# Tuning a minibinder against an Enterococcus DUF1048 protein

A lone tryptophan, the only one in the target sequence, sat amid lysines, glutamates and scattered hydrophobic side chains at this site on a DUF1048 domain-containing protein from Enterococcus. Facing it was a helical minibinder of 89 residues.

Target sequence: MGIQQMIDEKKEWRVHMIRVKSLPKDYQIVYKEIQKYFFKVAPIGVTEKDGVLSELVELFEEGAQSGKTVLDITGEDVALFADQLIEGKPTLIENRQMKQAH

Starting binder: SEEELERAREEIARAMEQLVIFFGDDEEAIKDYSEDDLKEMREILKKKLKEFERLFGKDLGEYEKVLLKAFKKLIKDFKKEIEKKKAAN

Modelled complex:
Amino acid sequence: MGIQQMIDEKKEWRVHMIRVKSLPKDYQIVYKEIQKYFFKVAPIGVTEKDGVLSELVELFEEGAQSGKTVLDITGEDVALFADQLIEGKPTLIENRQMKQAH
Amino acid sequence: SEEELERAREEIARAMEQLVIFFGDDEEAIKDYSEDDLKEMREILKKKLKEFERLFGKDLGEYEKVLLKAFKKLIKDFKKEIEKKKAAN
């Protein structure tokens, strides 16, 4: 990992947040709560291009385009929805090398 | 074990990288959170810093030194914003 890669990832993150700010307000509020939840409870690959937060924005964009409310997408239990988004996702360790390296 | 240590070092470093990517030199991102949220988040940042220091000790390469410096600045930036929100009452 190098400084240039962090700079590139920061640029991608800024593009991601522009997508978030384009969502309807109710979606933006819930997105921020889910993002904060993830930062508090688990270190996961959330800045990755195909990571959990990117998946979340895609789901929210589809919901908004279909005229649904954010709770129509997440259900009433937003924390459960967030937990389900990360279920089975690789951890940072699994991405790097979990397989029996010695 | 050495494998467990290396894995733990990679995990904490990547977590810190992601936090610097999210909030580093981004005043708007930090301002979005309430005083209480920022306090809670800053405690998480401090725990990550403590874990990094425990796992690496003085065994820091050039990149890890840069990351550490950026992360310490991030913790300081959170404190600044917390103080601003306190003053604004």

The structures were computed rather than measured, so every effect on binding described here is a prediction too. Each trial was compared with its parent, the best design up to that point.

## Trial 1: position 17

Introducing E to H at position 17 sharply decreased the binder's predicted affinity. In the parent, E17 on helix 1 lay against target M1 and M6. Histidine replaced a flexible acid with a largely neutral ring, which may have fitted poorly there, but the variant could not be placed reliably on the target, so the cause stayed uncertain. The parent was kept.

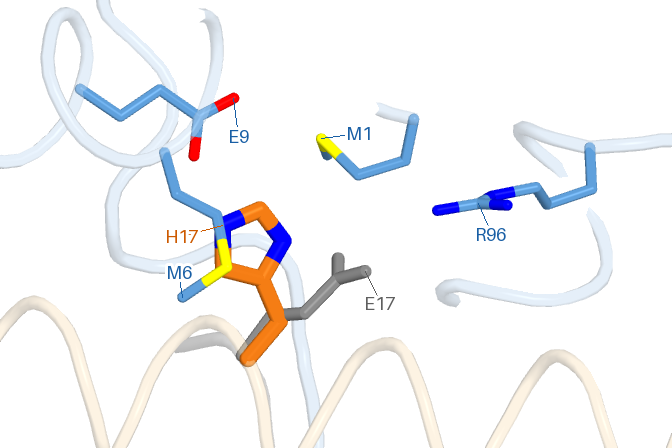
E to H at position 17, overlaid on the parent's pose near target M1, M6, E9 and R96, with the old side chain gray, the new one orange and target residues blue. Throughout, dashed lines are the polar contacts of just the one model drawn; the description keeps to bonds found in a majority of the models.

## Trial 2: positions 14, 15 and 32

Versus the parent, a variant with R to H at position 14, A to M at position 15 and D to E at position 32 was predicted to bind worse, and was dropped. On helix 1, binder R14 had formed salt bridges with target E9 and E48 and touched L92, whereas H14 met only target A42. Binder M15 found no steady partner, and E32 on helix 2 paired with target K21 as well as K32. Losing the arginine's charge was a plausible cost, although the pose also shifted.

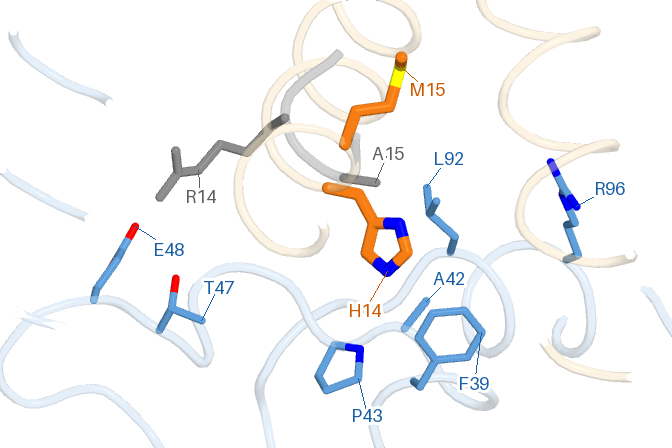
R to H at position 14 and A to M at position 15, with target A42, E48 and L92.

## Trial 3: positions 11 and 23

With E to W at position 11 and F to M at position 23, predicted engagement of the target waned. These helix 1 positions had rested on target L92 and F39, respectively. The tryptophan only grazed target P43, T91 and N95, while the methionine left F39 and brushed K10. Either loss of packing could have been responsible, and neither substitution was kept.

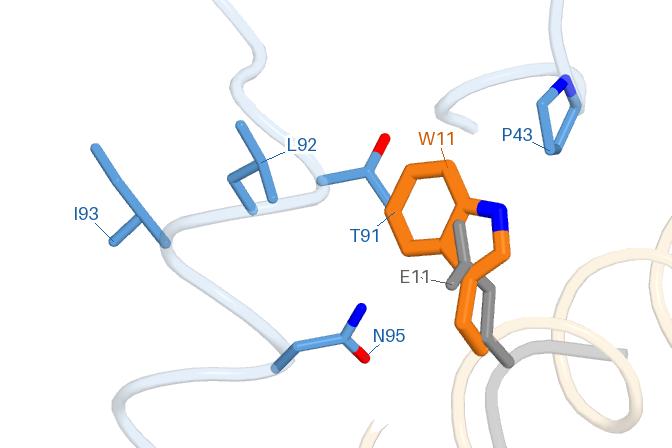
E to W at position 11, with target P43, T91, L92 and N95.

## Trial 4: positions 22, 40 and 63

When introduced together, F to W at position 22, E to D at position 40 and Y to I at position 63 had little effect on predicted binding. On helix 1, W22 kept target W13 and T47, reached F39 and L53, and added a backbone hydrogen bond with W13. However, the shorter D40 on helix 3 lost the salt bridge to target K40, and I63 on helix 4 gave up target M1, I3 and M6, retaining G2. Gains and losses may have cancelled. The parent stayed.

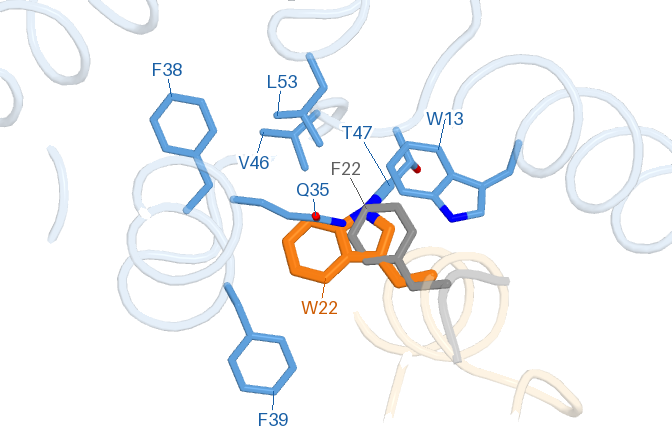
F to W at position 22, with target W13, F39, T47 and L53.

## Trial 5: position 48

Introducing K to R at position 48 left predicted affinity essentially unchanged. Neither side chain made a lasting target contact from this helix 3 position, and the positive charge was conserved, which probably explained the result. The substitution was not adopted in this trial.

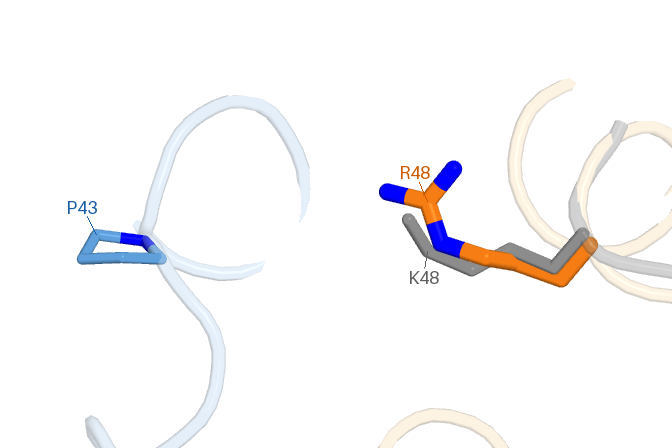
K to R at position 48, with target P43.

## Trial 6: positions 3, 21 and 22

Compared with the parent, the combination of E to T at position 3, I to N at position 21 and F to M at position 22 was expected to bind about equally well. Position 3 lay outside the interface. Binder I21 had nestled among target M6, E9, K10, W13 and T47; the polar N21 kept only K10 and W13, with backbone hydrogen bonds to both. Binder M22 held target W13 and exchanged T47 for Q35. Extra hydrogen bonding may have offset the thinner packing, and the parent remained.

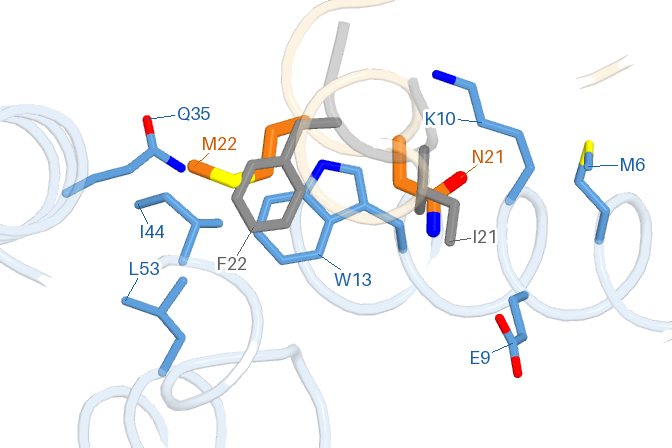
I to N at position 21 and F to M at position 22, with target M6, K10, W13 and Q35.

## Trial 7: position 3

After E to Y at position 3, modelled engagement persisted much as before. Near the start of helix 1, neither residue touched the target consistently, so the aromatic ring presumably had little to offer. Binder E11 gained a contact with target I44, but the variant did not displace the parent.

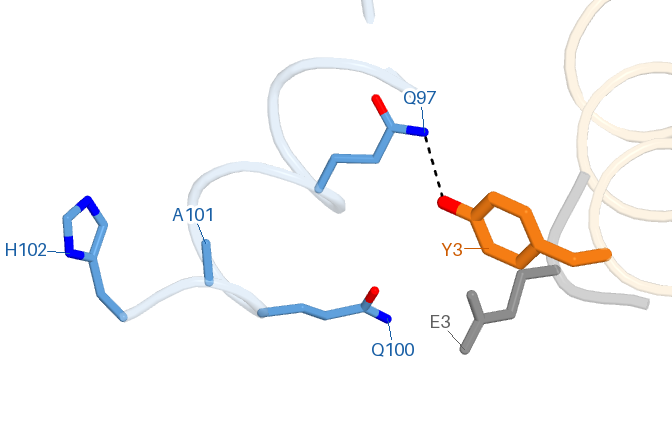
E to Y at position 3, with target Q97, Q100, A101 and H102.

## Trial 8: positions 11, 22 and 23

Made together, E to L at position 11, F to W at position 22 and F to V at position 23 had no clear effect on predicted binding. Binder L11 lay against target I44 and L92, and W22 spread across target W13, F38, F39, V46, T47 and L53. The small V23 no longer reached target F39, so the tryptophan may simply have made up for its neighbour. Nothing was carried forward.

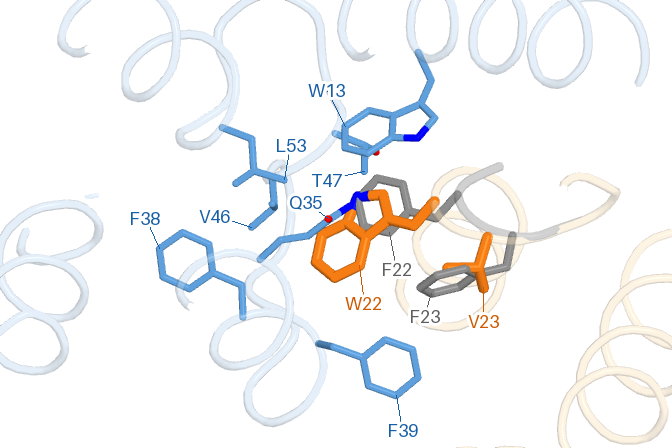
F to W at position 22 and F to V at position 23, with target W13, F38, F39 and L53.

## Trial 9: positions 14 and 33

Introducing R to L at position 14 and Y to I at position 33 left computed affinity about the same, and the parent stood. Binder L14 traded the arginine's salt bridges for hydrophobic contact with target L92 and I93. In a binder loop, I33 lost the tyrosine's hydrogen bond to target Q35 and its packing against K36. Those interactions therefore seemed dispensable here, perhaps because the leucine compensated.

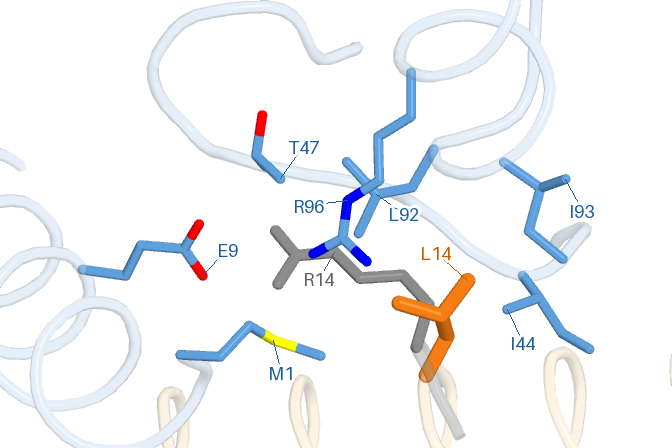
R to L at position 14, with target E9, L92 and I93.

## Trial 10: positions 10 and 15

Versus the parent, the variant with E to W at position 10 and A to M at position 15 was predicted to bind far worse, and was discarded. On helix 1, E10 had only skimmed target R96 and A15 had no steady partner, so the old contacts did not explain the drop. Added bulk may have crowded the interface, but no dependable bound structure emerged to check this.

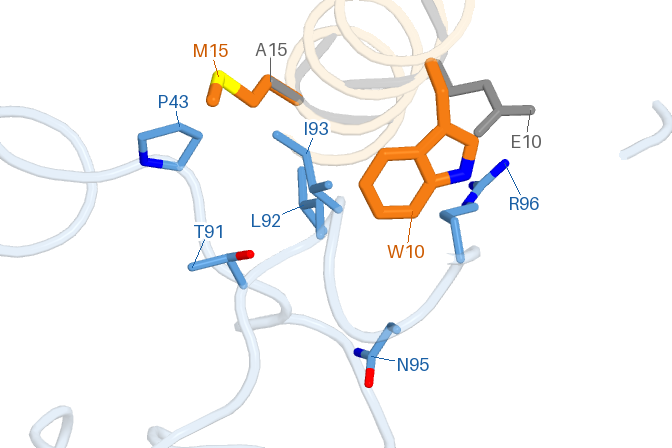
E to W at position 10 and A to M at position 15, overlaid on the parent's pose near target P43, L92 and R96.

## Trial 11: position 20

Predicted engagement held roughly steady with V to Y at position 20. Both side chains leaned on target M6 from helix 1, and the larger ring found no further partner, suggesting spare room with little reward for filling it. The parent was retained.

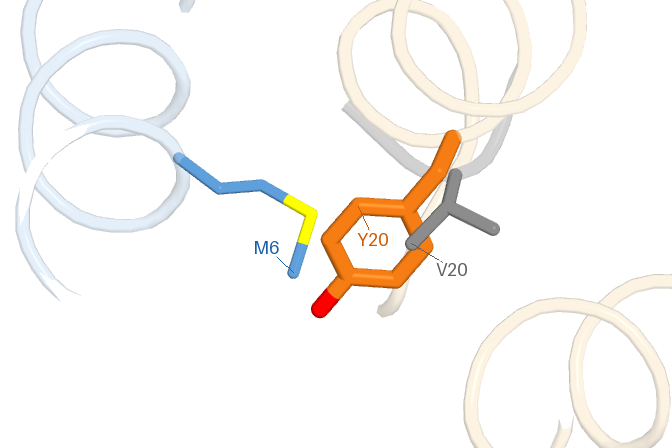
V to Y at position 20, with target M6.

## Trial 12: positions 22, 26 and 32

When placed in this binder, F to W at position 22, D to Y at position 26 and D to L at position 32 made little difference to predicted binding. Binder W22 again covered a broad patch around target W13 and F39, and loop residue Y26 settled against target W13, R14 and M17. Binder L32 swapped the salt bridge to target K32 for a backbone hydrogen bond. The contacts did not show why the wider footprint brought no benefit. The parent stayed.

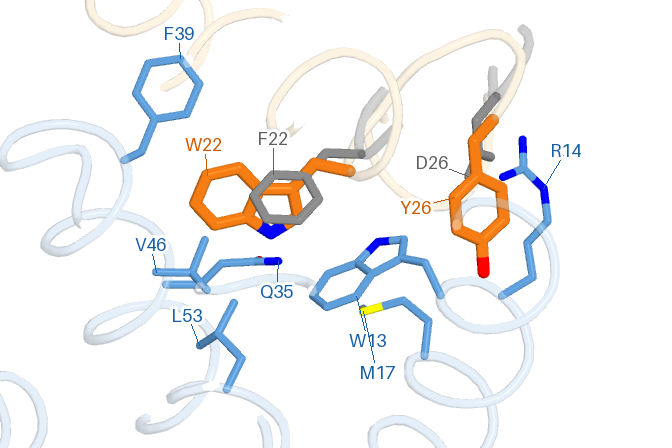
F to W at position 22 and D to Y at position 26, with target W13, R14, M17 and F39.

## Trial 13: positions 23, 32 and 48

Introducing F to Y at position 23, D to Q at position 32 and K to R at position 48 increased predicted affinity, and this variant became the parent. Binder Y23 preserved the aromatic contact with target F39. Binder Q32 replaced the salt bridge to target K32 with packing and a backbone hydrogen bond, and R48 now reached target I44. Because R48 alone had been neutral in trial 5, the gain probably involved one of the other substitutions or the combination.

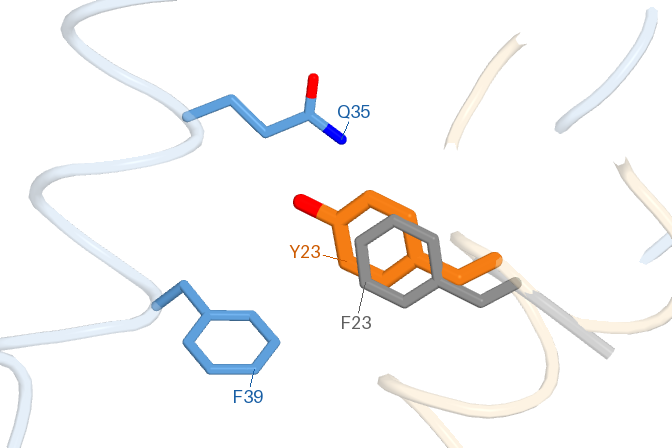
F to Y at position 23, with target Q35 and F39.

## Trial 14: position 19

Against the new parent, the variant with L to A at position 19 was predicted to bind better, and was carried forward. Alanine still touched target F39 from helix 1, but the binder shifted. Its R14 gained a hydrogen bond to target T47, its Q18 one to the backbone of target P43, and its I21 a backbone hydrogen bond with target W13. Meanwhile, binder R7 and E11 left target I93, and binder E10 lost a salt bridge with target R96. The smaller side chain may have let the helix seat more comfortably.

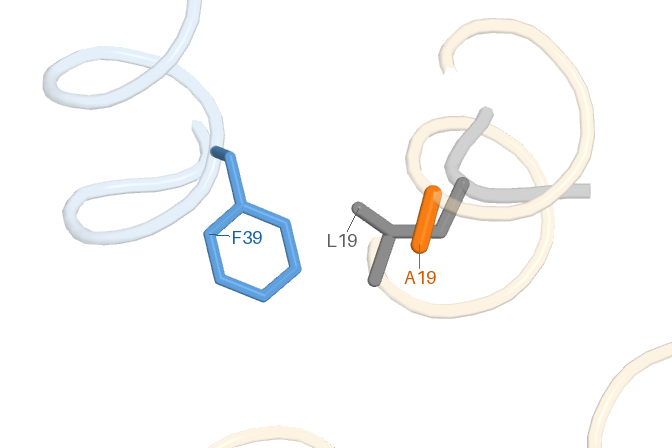
L to A at position 19, with target F39.

## Trial 15: positions 22 and 24

With F to M at position 22 and G to L at position 24, modelled engagement intensified, and both substitutions were kept. Binder M22 retained target W13 and T47 but gave up Q35, F39 and L53. Loop residue L24 kept the backbone hydrogen bond with target K10, and binder Q18 gained packing against target V46. These contacts offered no obvious explanation. Replacing glycine might have stiffened the loop, or flexible methionine might have eased the fit, but neither was tested alone.

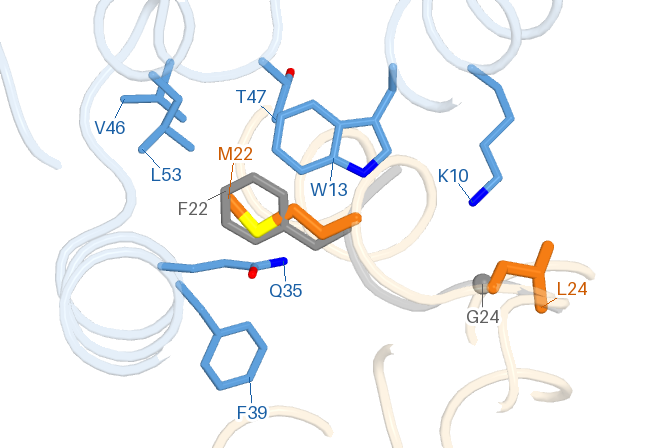
F to M at position 22 and G to L at position 24, with target K10, W13, V46 and T47.

## Trial 16: positions 19, 21 and 24

Introduced together, A to Q at position 19, I to V at position 21 and L to M at position 24 severely impaired predicted binding, so the parent was kept. Glutamine put a longer, polar group where alanine had met target F39, valine shortened the side chain facing target E9, W13 and T47, and methionine altered the loop beside target K10. Crowding at F39 would fit trial 14, but without a trustworthy model of the complex, that remained a guess.

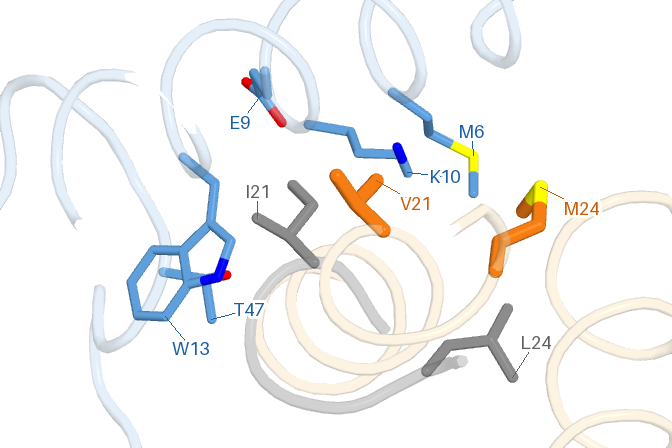
I to V at position 21 and L to M at position 24, with target E9, K10, W13 and T47.

## What the target wanted from a binder

The best design came from trial 15 and was predicted to bind far better than the start, with a confidently modelled interface. It carried A19, M22, Y23, L24, Q32 and R48.

Final binder: SEEELERAREEIARAMEQAVIMYLDDEEAIKQYSEDDLKEMREILKKRLKEFERLFGKDLGEYEKVLLKAFKKLIKDFKKEIEKKKAAN

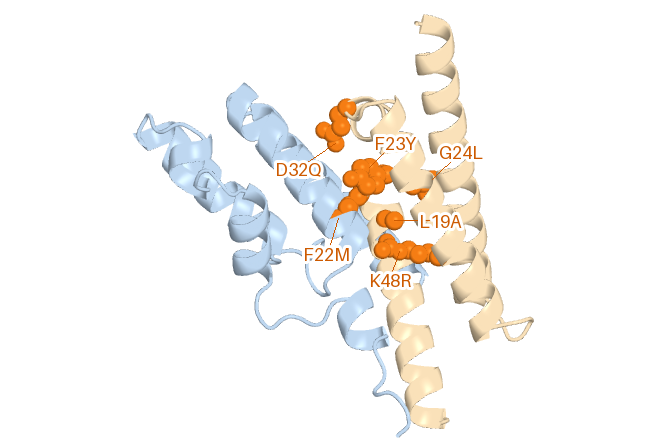
The whole final complex, with the target pale blue, the binder pale orange and side chains that differ from the start as orange spheres.

The predictions favored an interface built on helix 1, with hydrophobic I21 and M22 against target W13 and T47, and a small A19 and aromatic Y23 against target F39. On helix 3, binder M41, I44 and L45 added nonpolar packing around that phenylalanine, while Y63 and V66 on helix 4 covered the target's N terminus.

Around this core, the favored design matched charges: binder R14 with target E9 and E48, and binder D37, E40 and E51 with target K36, K40 and R96, respectively. Binder Q18, L24, Q32, Y33 and R48 supplied hydrogen bonds involving backbone atoms. Some positions seemed adaptable, since combinations containing L14 or N21 came out level with their parent.

The predictions argued most directly against histidine at position 17. They also disfavored the combinations that enlarged positions 10 and 15, put histidine at 14, paired W11 with M23, or joined Q19 with V21 and M24. Variants with tryptophan at 22 reached more of the target without a net predicted gain, whereas trimming position 19 to alanine was the only substitution predicted to help on its own.